The target is a DUF4365 domain-containing protein from Bacillus.

Target sequence: MQKFDLKAMNTVQKGYYGESLAKLKFRQYGFEVFNTGFNNKTLGFRVKRNNSYYDIKVRTRIGGGYIYFPKKITPLRDNLFAMYVLINQNKDPDFYLIPSIEWENPNTIFKSYDYKAEGLQSNPEWGINMSGKNLLRMEKYRFEKAVLNMV

Starting minibinder sequence: DEDEEKFLRQKEALEEAFEKAGPKSKEEVLRLYAKKAKNFPASNAALFILMALVDLDIEFKFSEVEEALKEAGYSEEKVKEVLHPLAFLLRQ

Predicted starting complex, target first:
Amino acid sequence: MQKFDLKAMNTVQKGYYGESLAKLKFRQYGFEVFNTGFNNKTLGFRVKRNNSYYDIKVRTRIGGGYIYFPKKITPLRDNLFAMYVLINQNKDPDFYLIPSIEWENPNTIFKSYDYKAEGLQSNPEWGINMSGKNLLRMEKYRFEKAVLNMV
Amino acid sequence: DEDEEKFLRQKEALEEAFEKAGPKSKEEVLRLYAKKAKNFPASNAALFILMALVDLDIEFKFSEVEEALKEAGYSEEKVKEVLHPLAFLLRQ
Repeated sequence: MQKFDLKAMNTVQKGYYGESLAKLKFRQYGFEVFNTGFNNKTLGFRVKRNNSYYDIKVRTRIGGGYIYFPKKITPLRDNLFAMYVLINQNKDPDFYLIPSIEWENPNTIFKSYDYKAEGLQSNPEWGINMSGKNLLRMEKYRFEKAVLNMV
Repeated sequence: DEDEEKFLRQKEALEEAFEKAGPKSKEEVLRLYAKKAKNFPASNAALFILMALVDLDIEFKFSEVEEALKEAGYSEEKVKEVLHPLAFLLRQ
């Protein structure tokens, strides 16, 4: 039997696959999941538990990597979370749930890039490298731990 | 990217066909999505079926998705090639 190479998925396929995994993960923890519509081009959805609603933006990587969110469309809010889906080749996926307000105070982990000083045309973004030793520093954001702080 | 545009176009076509219908049974999702996507790449068809089942909160087994794709005319070899890695990642 031939093995499917996960790297053969393009960026769009990978994104929608990761979104499906994220929705299943939230349901496992008792959330209701609300789709924002099939025609919504942003990778995200809304969840509800205990009469509270949260907006979830998903980023998916195979093996790890830098993830980012354009500042123009990502206002930092108490009810907005990043869901990082890390797909592994030899074990179950890892899930990280990160409050967007962590980016209010940029540091060596949570980065704020404006690109203004370099005269570049790149869009400003919130960023984080979700690979290597940074993953060790992200342990408290593992889904099973971070979800306990969603009331 | 031409493959990404194709995926999005095929996704929108399927969603338009099924948008605003009331709750759908597992059988309807499996058979109609696979049949409507008959000439799509097997990976796209499998992902679209998965997305529909997840969005509708329908419990399923990957063997049921495999059978629906085979009934729609995809070769057994191609179906297994696509579905086994996805089933591994979703945990049973």

All structures and effects on binding described here are computed predictions, not measurements.

The first variant, F88Q, is predicted to diminish binding sharply relative to the starting design, which is the initial reference. Binder Phe88, in helix 5, only grazes target Asp92, as does the glutamine. The binder shifts, and its Leu50 meets target Ser20. Direct contacts explain little here, though the aromatic ring may help hold the binder in position.

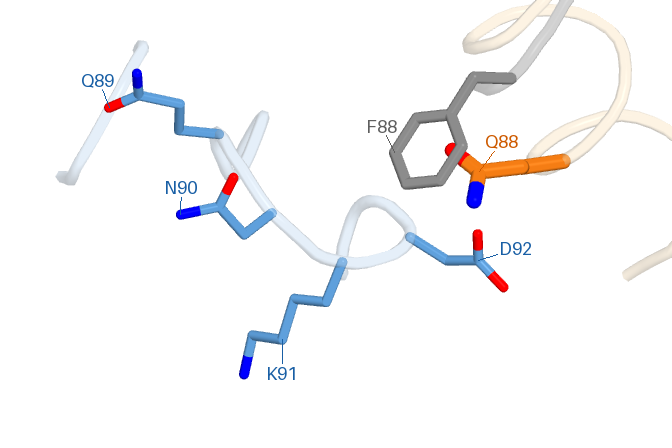
F88Q near target Lys91 and Asp92, with the old side chain gray, the new one orange and target residues blue. These views use one predicted model apiece and draw its polar contacts as dashes; only those that persist from model to model count as bonds in the text.

With E4F, predicted affinity is far lower. In the reference, binder Glu4 lies in helix 1 against target Asn10 and Val12, whereas the variant cannot be placed reliably on the target. A bulky, uncharged ring may be a poor match for this partly polar spot.

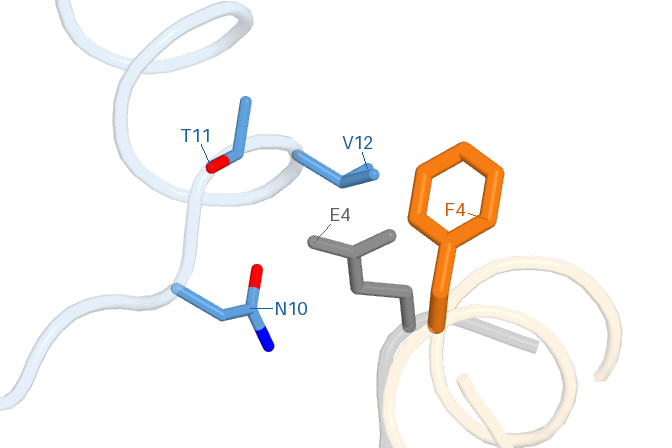
E4F laid onto the reference pose, beside target Asn10, Thr11 and Val12.

E4M is also predicted to diminish binding greatly. Methionine keeps target Val12 but loses Asn10. Further along helix 1, binder Leu8 leaves Val12, while Lys11 and Glu15 let go of target Phe38. New contacts from helix 3 to target Tyr16 and Ser20 do not compensate. Since a flexible hydrophobic chain also fares badly, glutamate's polar end probably matters.

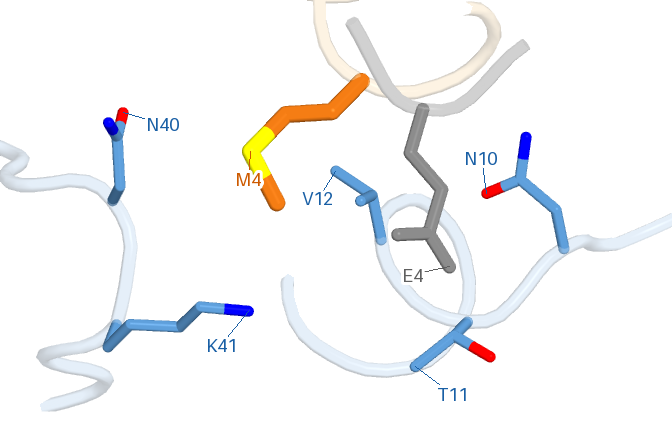
E4M with target Asn10, Val12 and Lys41.

For E12K, predicted affinity falls steeply. Neither side chain at this helix 1 position holds a steady contact with the target. Elsewhere, binder Leu86 loses target Tyr17 and binder Leu50 gains target Ser20. The charge reversal might be unfavorable near target Lys41, but the contacts do not establish a cause.

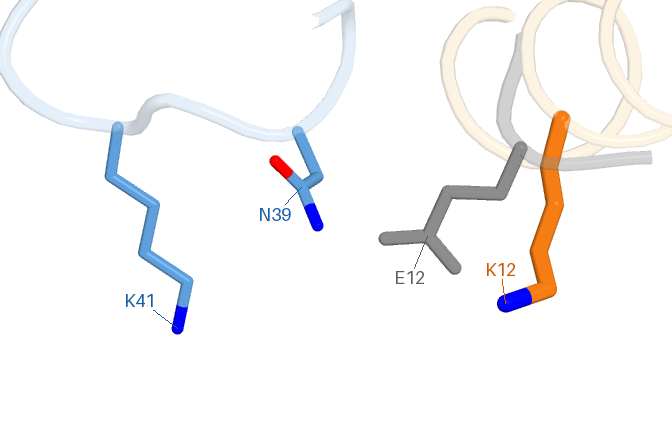
E12K with target Asn39 and Lys41.

F7E brings a large drop in predicted affinity. Binder Phe7 rests on Val12, Gln13 and Tyr16, spanning a turn of target helix, and with glutamate no dependable binding mode emerges. A charged group is costly to shield from water and probably cannot replace the ring's broad nonpolar face.

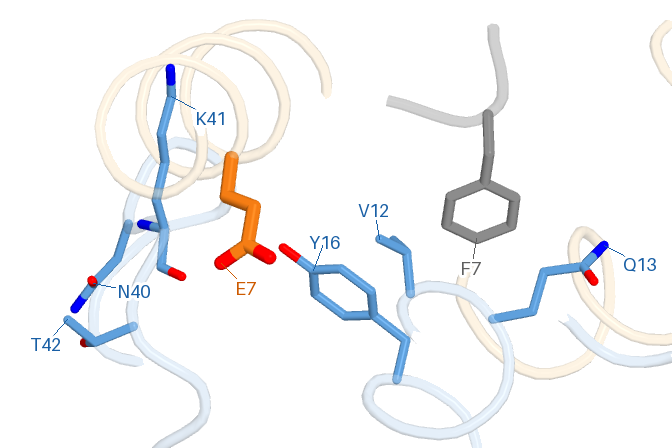
F7E laid onto the reference pose, with target Val12, Gln13 and Tyr16.

L53V is predicted to boost binding and becomes the reference. Neither leucine nor valine at this helix 3 position touches the target steadily, but the binder settles differently. Its Leu50 gains target Ser20, while the Lys11 hydrogen bond to the target Phe38 backbone, the Asp57 salt bridge to target Arg27 and the Leu86 contact with target Tyr17 disappear. The smaller side chain may act indirectly, through the binder's own packing. The Ser20 contact is not a sufficient explanation, because it also appears with F88Q, E4M and E12K.

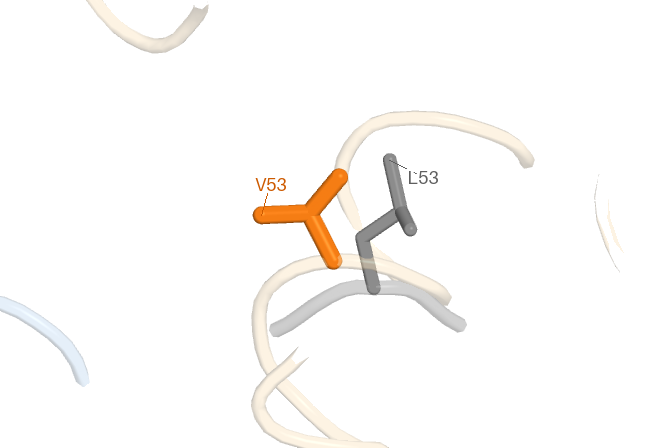
L53V, with no target residue close enough to be drawn.

Against this new reference, E4D gives lower predicted affinity. Aspartate keeps the negative charge and the contact with target Val12, but it is one carbon shorter and loses Asn10. Together with the earlier substitutions here, this suggests that both length and charge count.

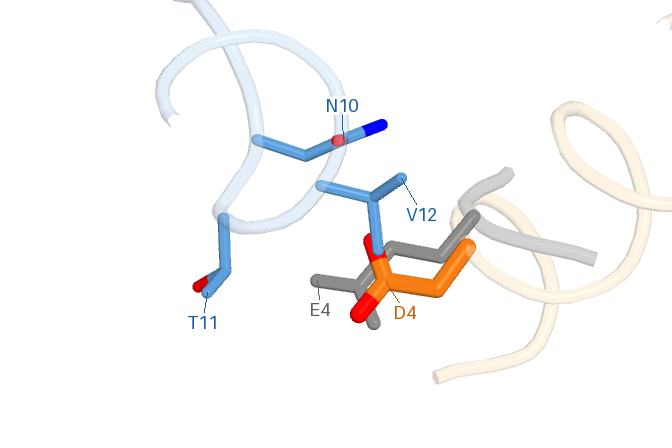
E4D beside target Asn10, Thr11 and Val12.

L8P is predicted to diminish binding severely. Binder Leu8 lies against target Val12, and the proline variant has no reliable placement. Proline lacks the backbone amide hydrogen that a helix needs, so it probably distorts helix 1 as well as removing a hydrophobic contact.

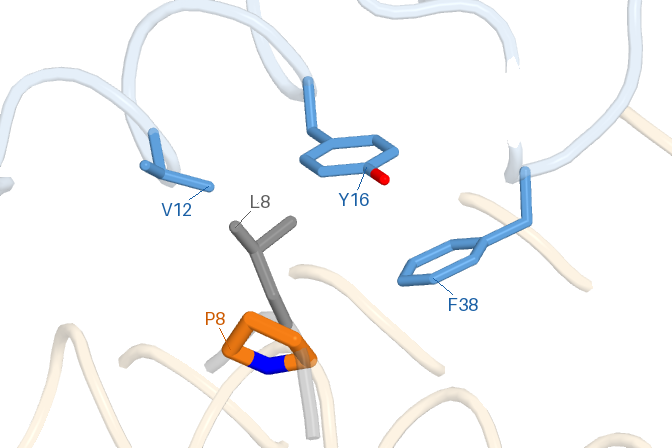
L8P with target Val12, Tyr16 and Phe38.

Predicted affinity is much lower with L47W. In the reference, binder Leu47 projects from helix 3 among target Phe4, Gln13 and Tyr17. Tryptophan leaves the arrangement of the complex uncertain, plausibly because its rigid double ring is too large for the space.

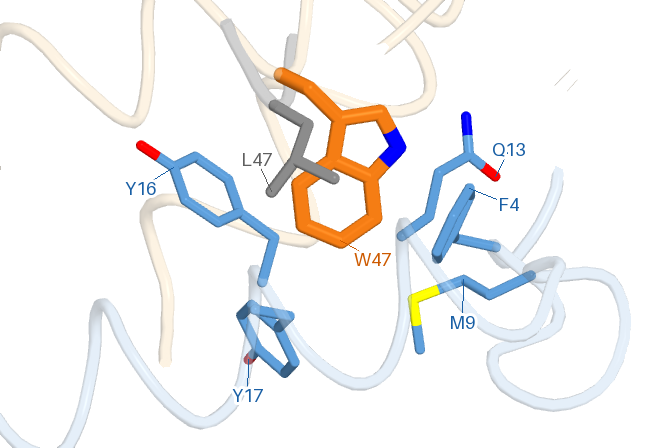
L47W among target Phe4, Gln13 and Tyr17.

The more conservative L47M is likewise predicted to diminish binding strongly. Methionine still meets target Gln13 and Tyr17 but loses Phe4. Hydrophobicity alone therefore seems insufficient, and leucine's branched shape may be what fits this site.

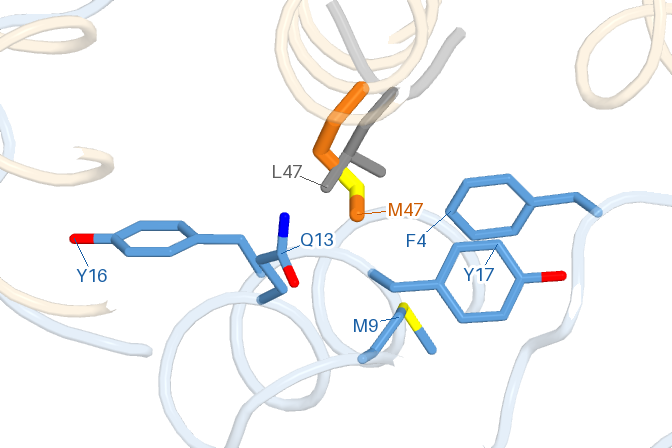
L47M among target Phe4, Gln13 and Tyr17.

One position earlier, A46L lowers predicted affinity by a wide margin. The methyl group of binder Ala46 touches target Phe4, whereas leucine yields no trustworthy complex. The surfaces may already be too close here to admit a larger side chain.

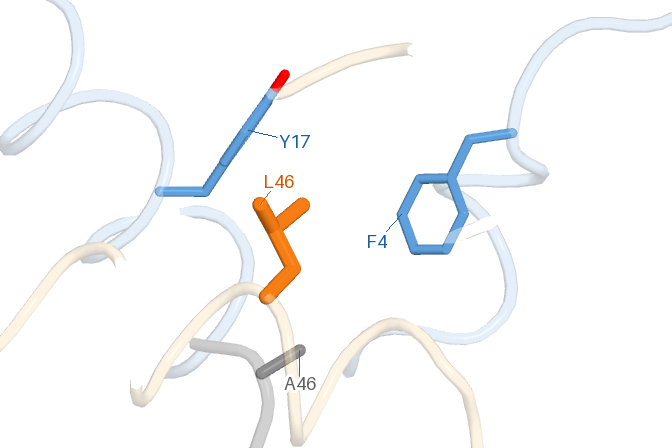
A46L next to target Phe4 and Tyr17.

D3N is predicted to diminish binding substantially. Binder Asp3, near the beginning of helix 1, only brushes target Asn10, and asparagine does the same, so the contacts leave the result unexplained. Negative charge often stabilizes the first turn of a helix, which is one possible reason.

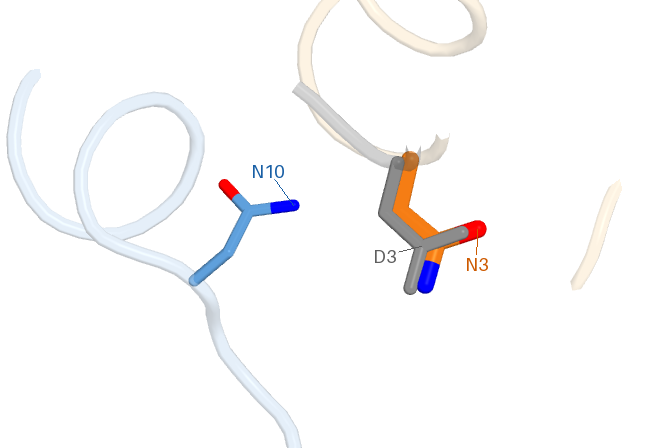
D3N near target Asn10.

With M51W, predicted affinity again drops a long way. Tryptophan keeps the contact that binder Met51 makes with target Tyr16, but the binder moves. Its Asp55 stops packing against target Asn35, while its Lys11 and Phe88 pick up target Phe38 and Pro93. The larger ring may push helix 3 out of place, at a cost the added contacts do not repay.

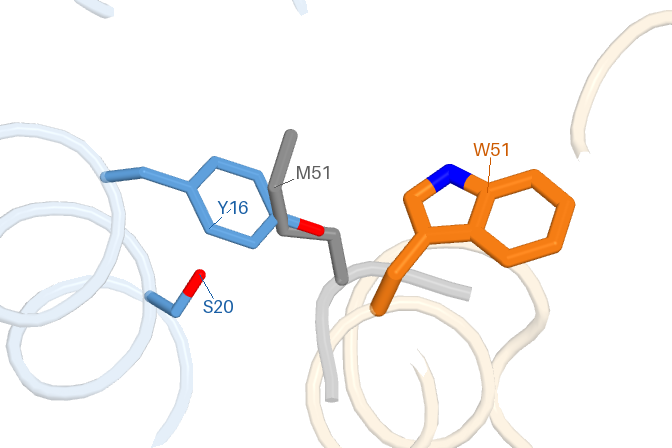
M51W with target Tyr16 and Ser20.

F7G leaves predicted affinity far below that of the reference. Glycine has no side chain to cover target Val12, Gln13 and Tyr16, and no convincing pose is found. It can also loosen a helix, but the similar result with helix-friendly glutamate points to the missing ring as a shared cause.

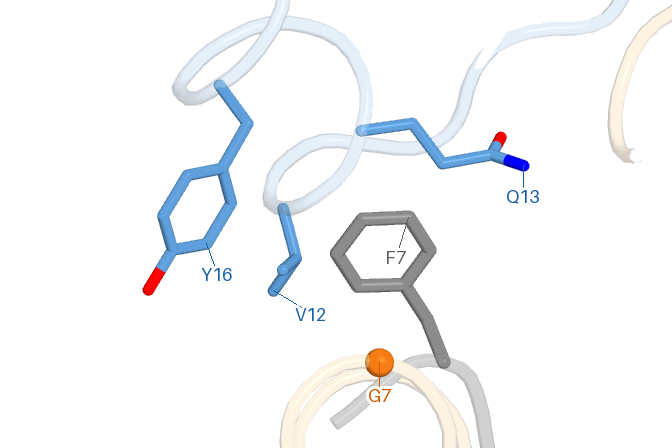
F7G laid onto the reference pose, with target Val12, Gln13 and Tyr16.

L47R is predicted to diminish binding drastically. The fit of leucine against target Phe4, Gln13 and Tyr17 gives way to a complex that cannot be modelled with confidence. Arginine brings length and charge into a site that appears, from every substitution tried there, to need a compact hydrophobic shape.

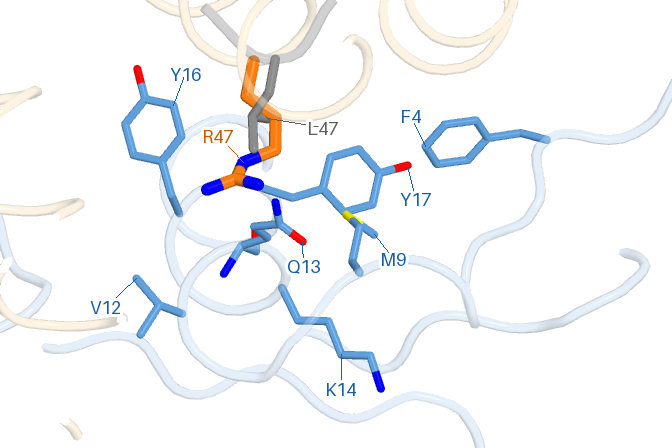
L47R among target Phe4, Gln13, Lys14 and Tyr17.

For L50F, predicted affinity is higher, and this variant becomes the reference, with Val53 retained. Binder Leu50, in helix 3, touches target Tyr17 and Ser20. Phenylalanine keeps these and extends to Phe4 and Leu24, although binder Phe88 and Leu89 lose target Leu21 and Leu24, respectively. The ring seems to fill a hydrophobic stretch that leucine only partly covers. Unlike positions 46, 47 and 51, this one appears to have room to spare.

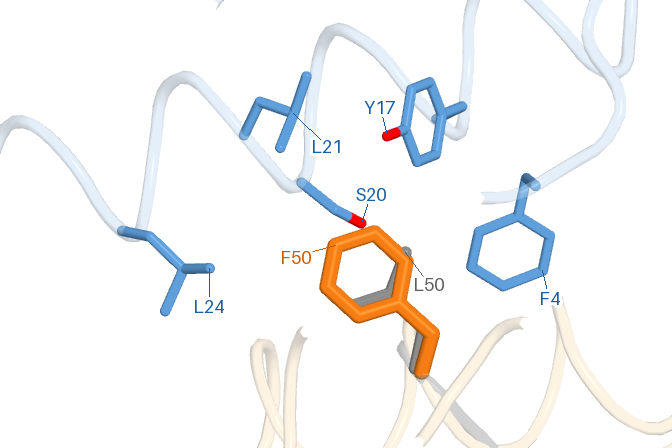
L50F with target Phe4, Tyr17, Ser20 and Leu24.

D55E is predicted to diminish binding. Binder Asp55, in helix 3, forms a salt bridge with target Lys23, and both packs against target Asn35 and makes a backbone hydrogen bond to it. Glutamate keeps only the packing. Binder Ala46 and Phe50 also lose target Phe4, while helix 5 gains target Leu6 and Tyr17. The charge is unchanged, so the extra length probably upsets the geometry.

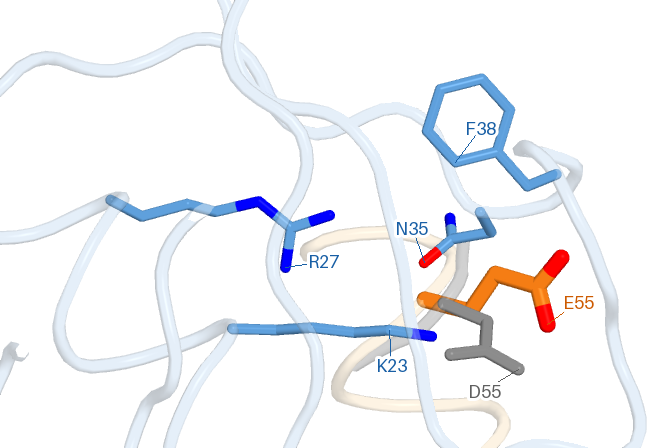
D55E with target Lys23, Arg27 and Asn35.

Predicted affinity is lower with D57G. In the current reference, this binder loop aspartate packs against target Arg27 and once more forms a salt bridge with it, while glycine hardly reaches it. Binder Ala46 loses target Phe4, and Phe50 loses both Phe4 and Leu24. A backbone hydrogen bond from binder Asp55 to Arg27 and new helix 5 contacts do not make up the difference. The aspartate may help anchor this end of helix 3.

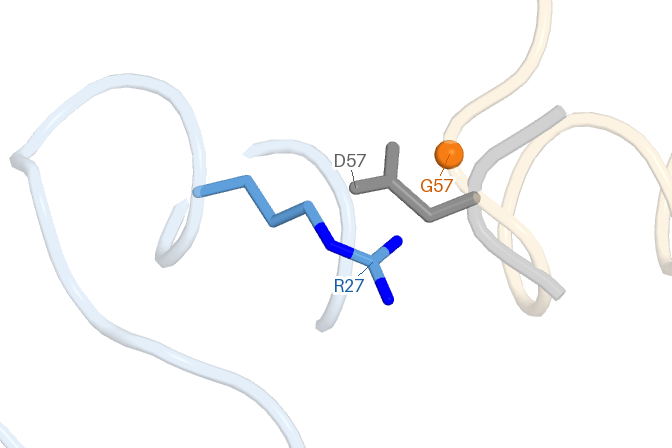
D57G beside target Arg27.

The best design overall is L53V+L50F, with a confidently modelled interface and far higher predicted affinity than the starting design.

Final minibinder sequence: DEDEEKFLRQKEALEEAFEKAGPKSKEEVLRLYAKKAKNFPASNAALFIFMAVVDLDIEFKFSEVEEALKEAGYSEEKVKEVLHPLAFLLRQ

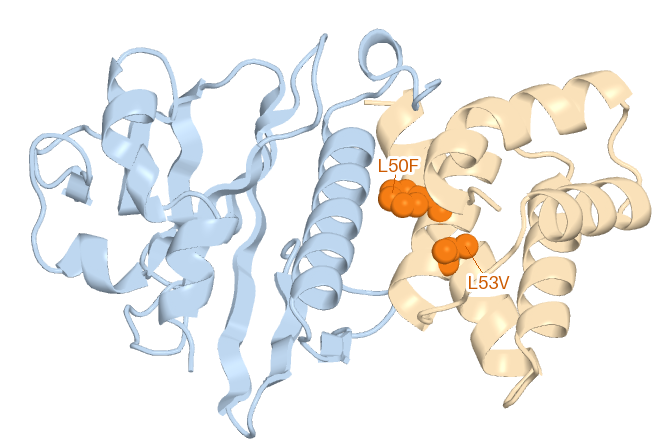
The whole final complex, with the target pale blue, the binder pale orange and the side chains that differ from the start as orange spheres.

The predictions favor a binder that covers the target helix from Val12 to Arg27, along with nearby Phe4, using closely fitted, mostly hydrophobic side chains. In binder helix 3, that means a small alanine at 46, leucine at 47, phenylalanine at 50 to reach from target Phe4 to Leu24, and methionine at 51 against target Tyr16. Valine is preferred to leucine at 53, apparently for indirect reasons. In helix 1, the favored residues are phenylalanine at 7, leucine at 8 against target Val12, and glutamate at 4, long enough to reach target Asn10.

At the polar edge, the predictions favor aspartates at binder positions 55 and 57, paired with target Lys23 and Arg27. They disfavor added bulk at 46, 47 or 51, charge at 7 or 47, proline or glycine in place of the contact residues of helix 1, and length changes in the acids at 4 and 55. Binder Asp3, Glu12 and Phe88 are also worth keeping, since replacing them lowers predicted affinity sharply even though they had little or no target contact when tested.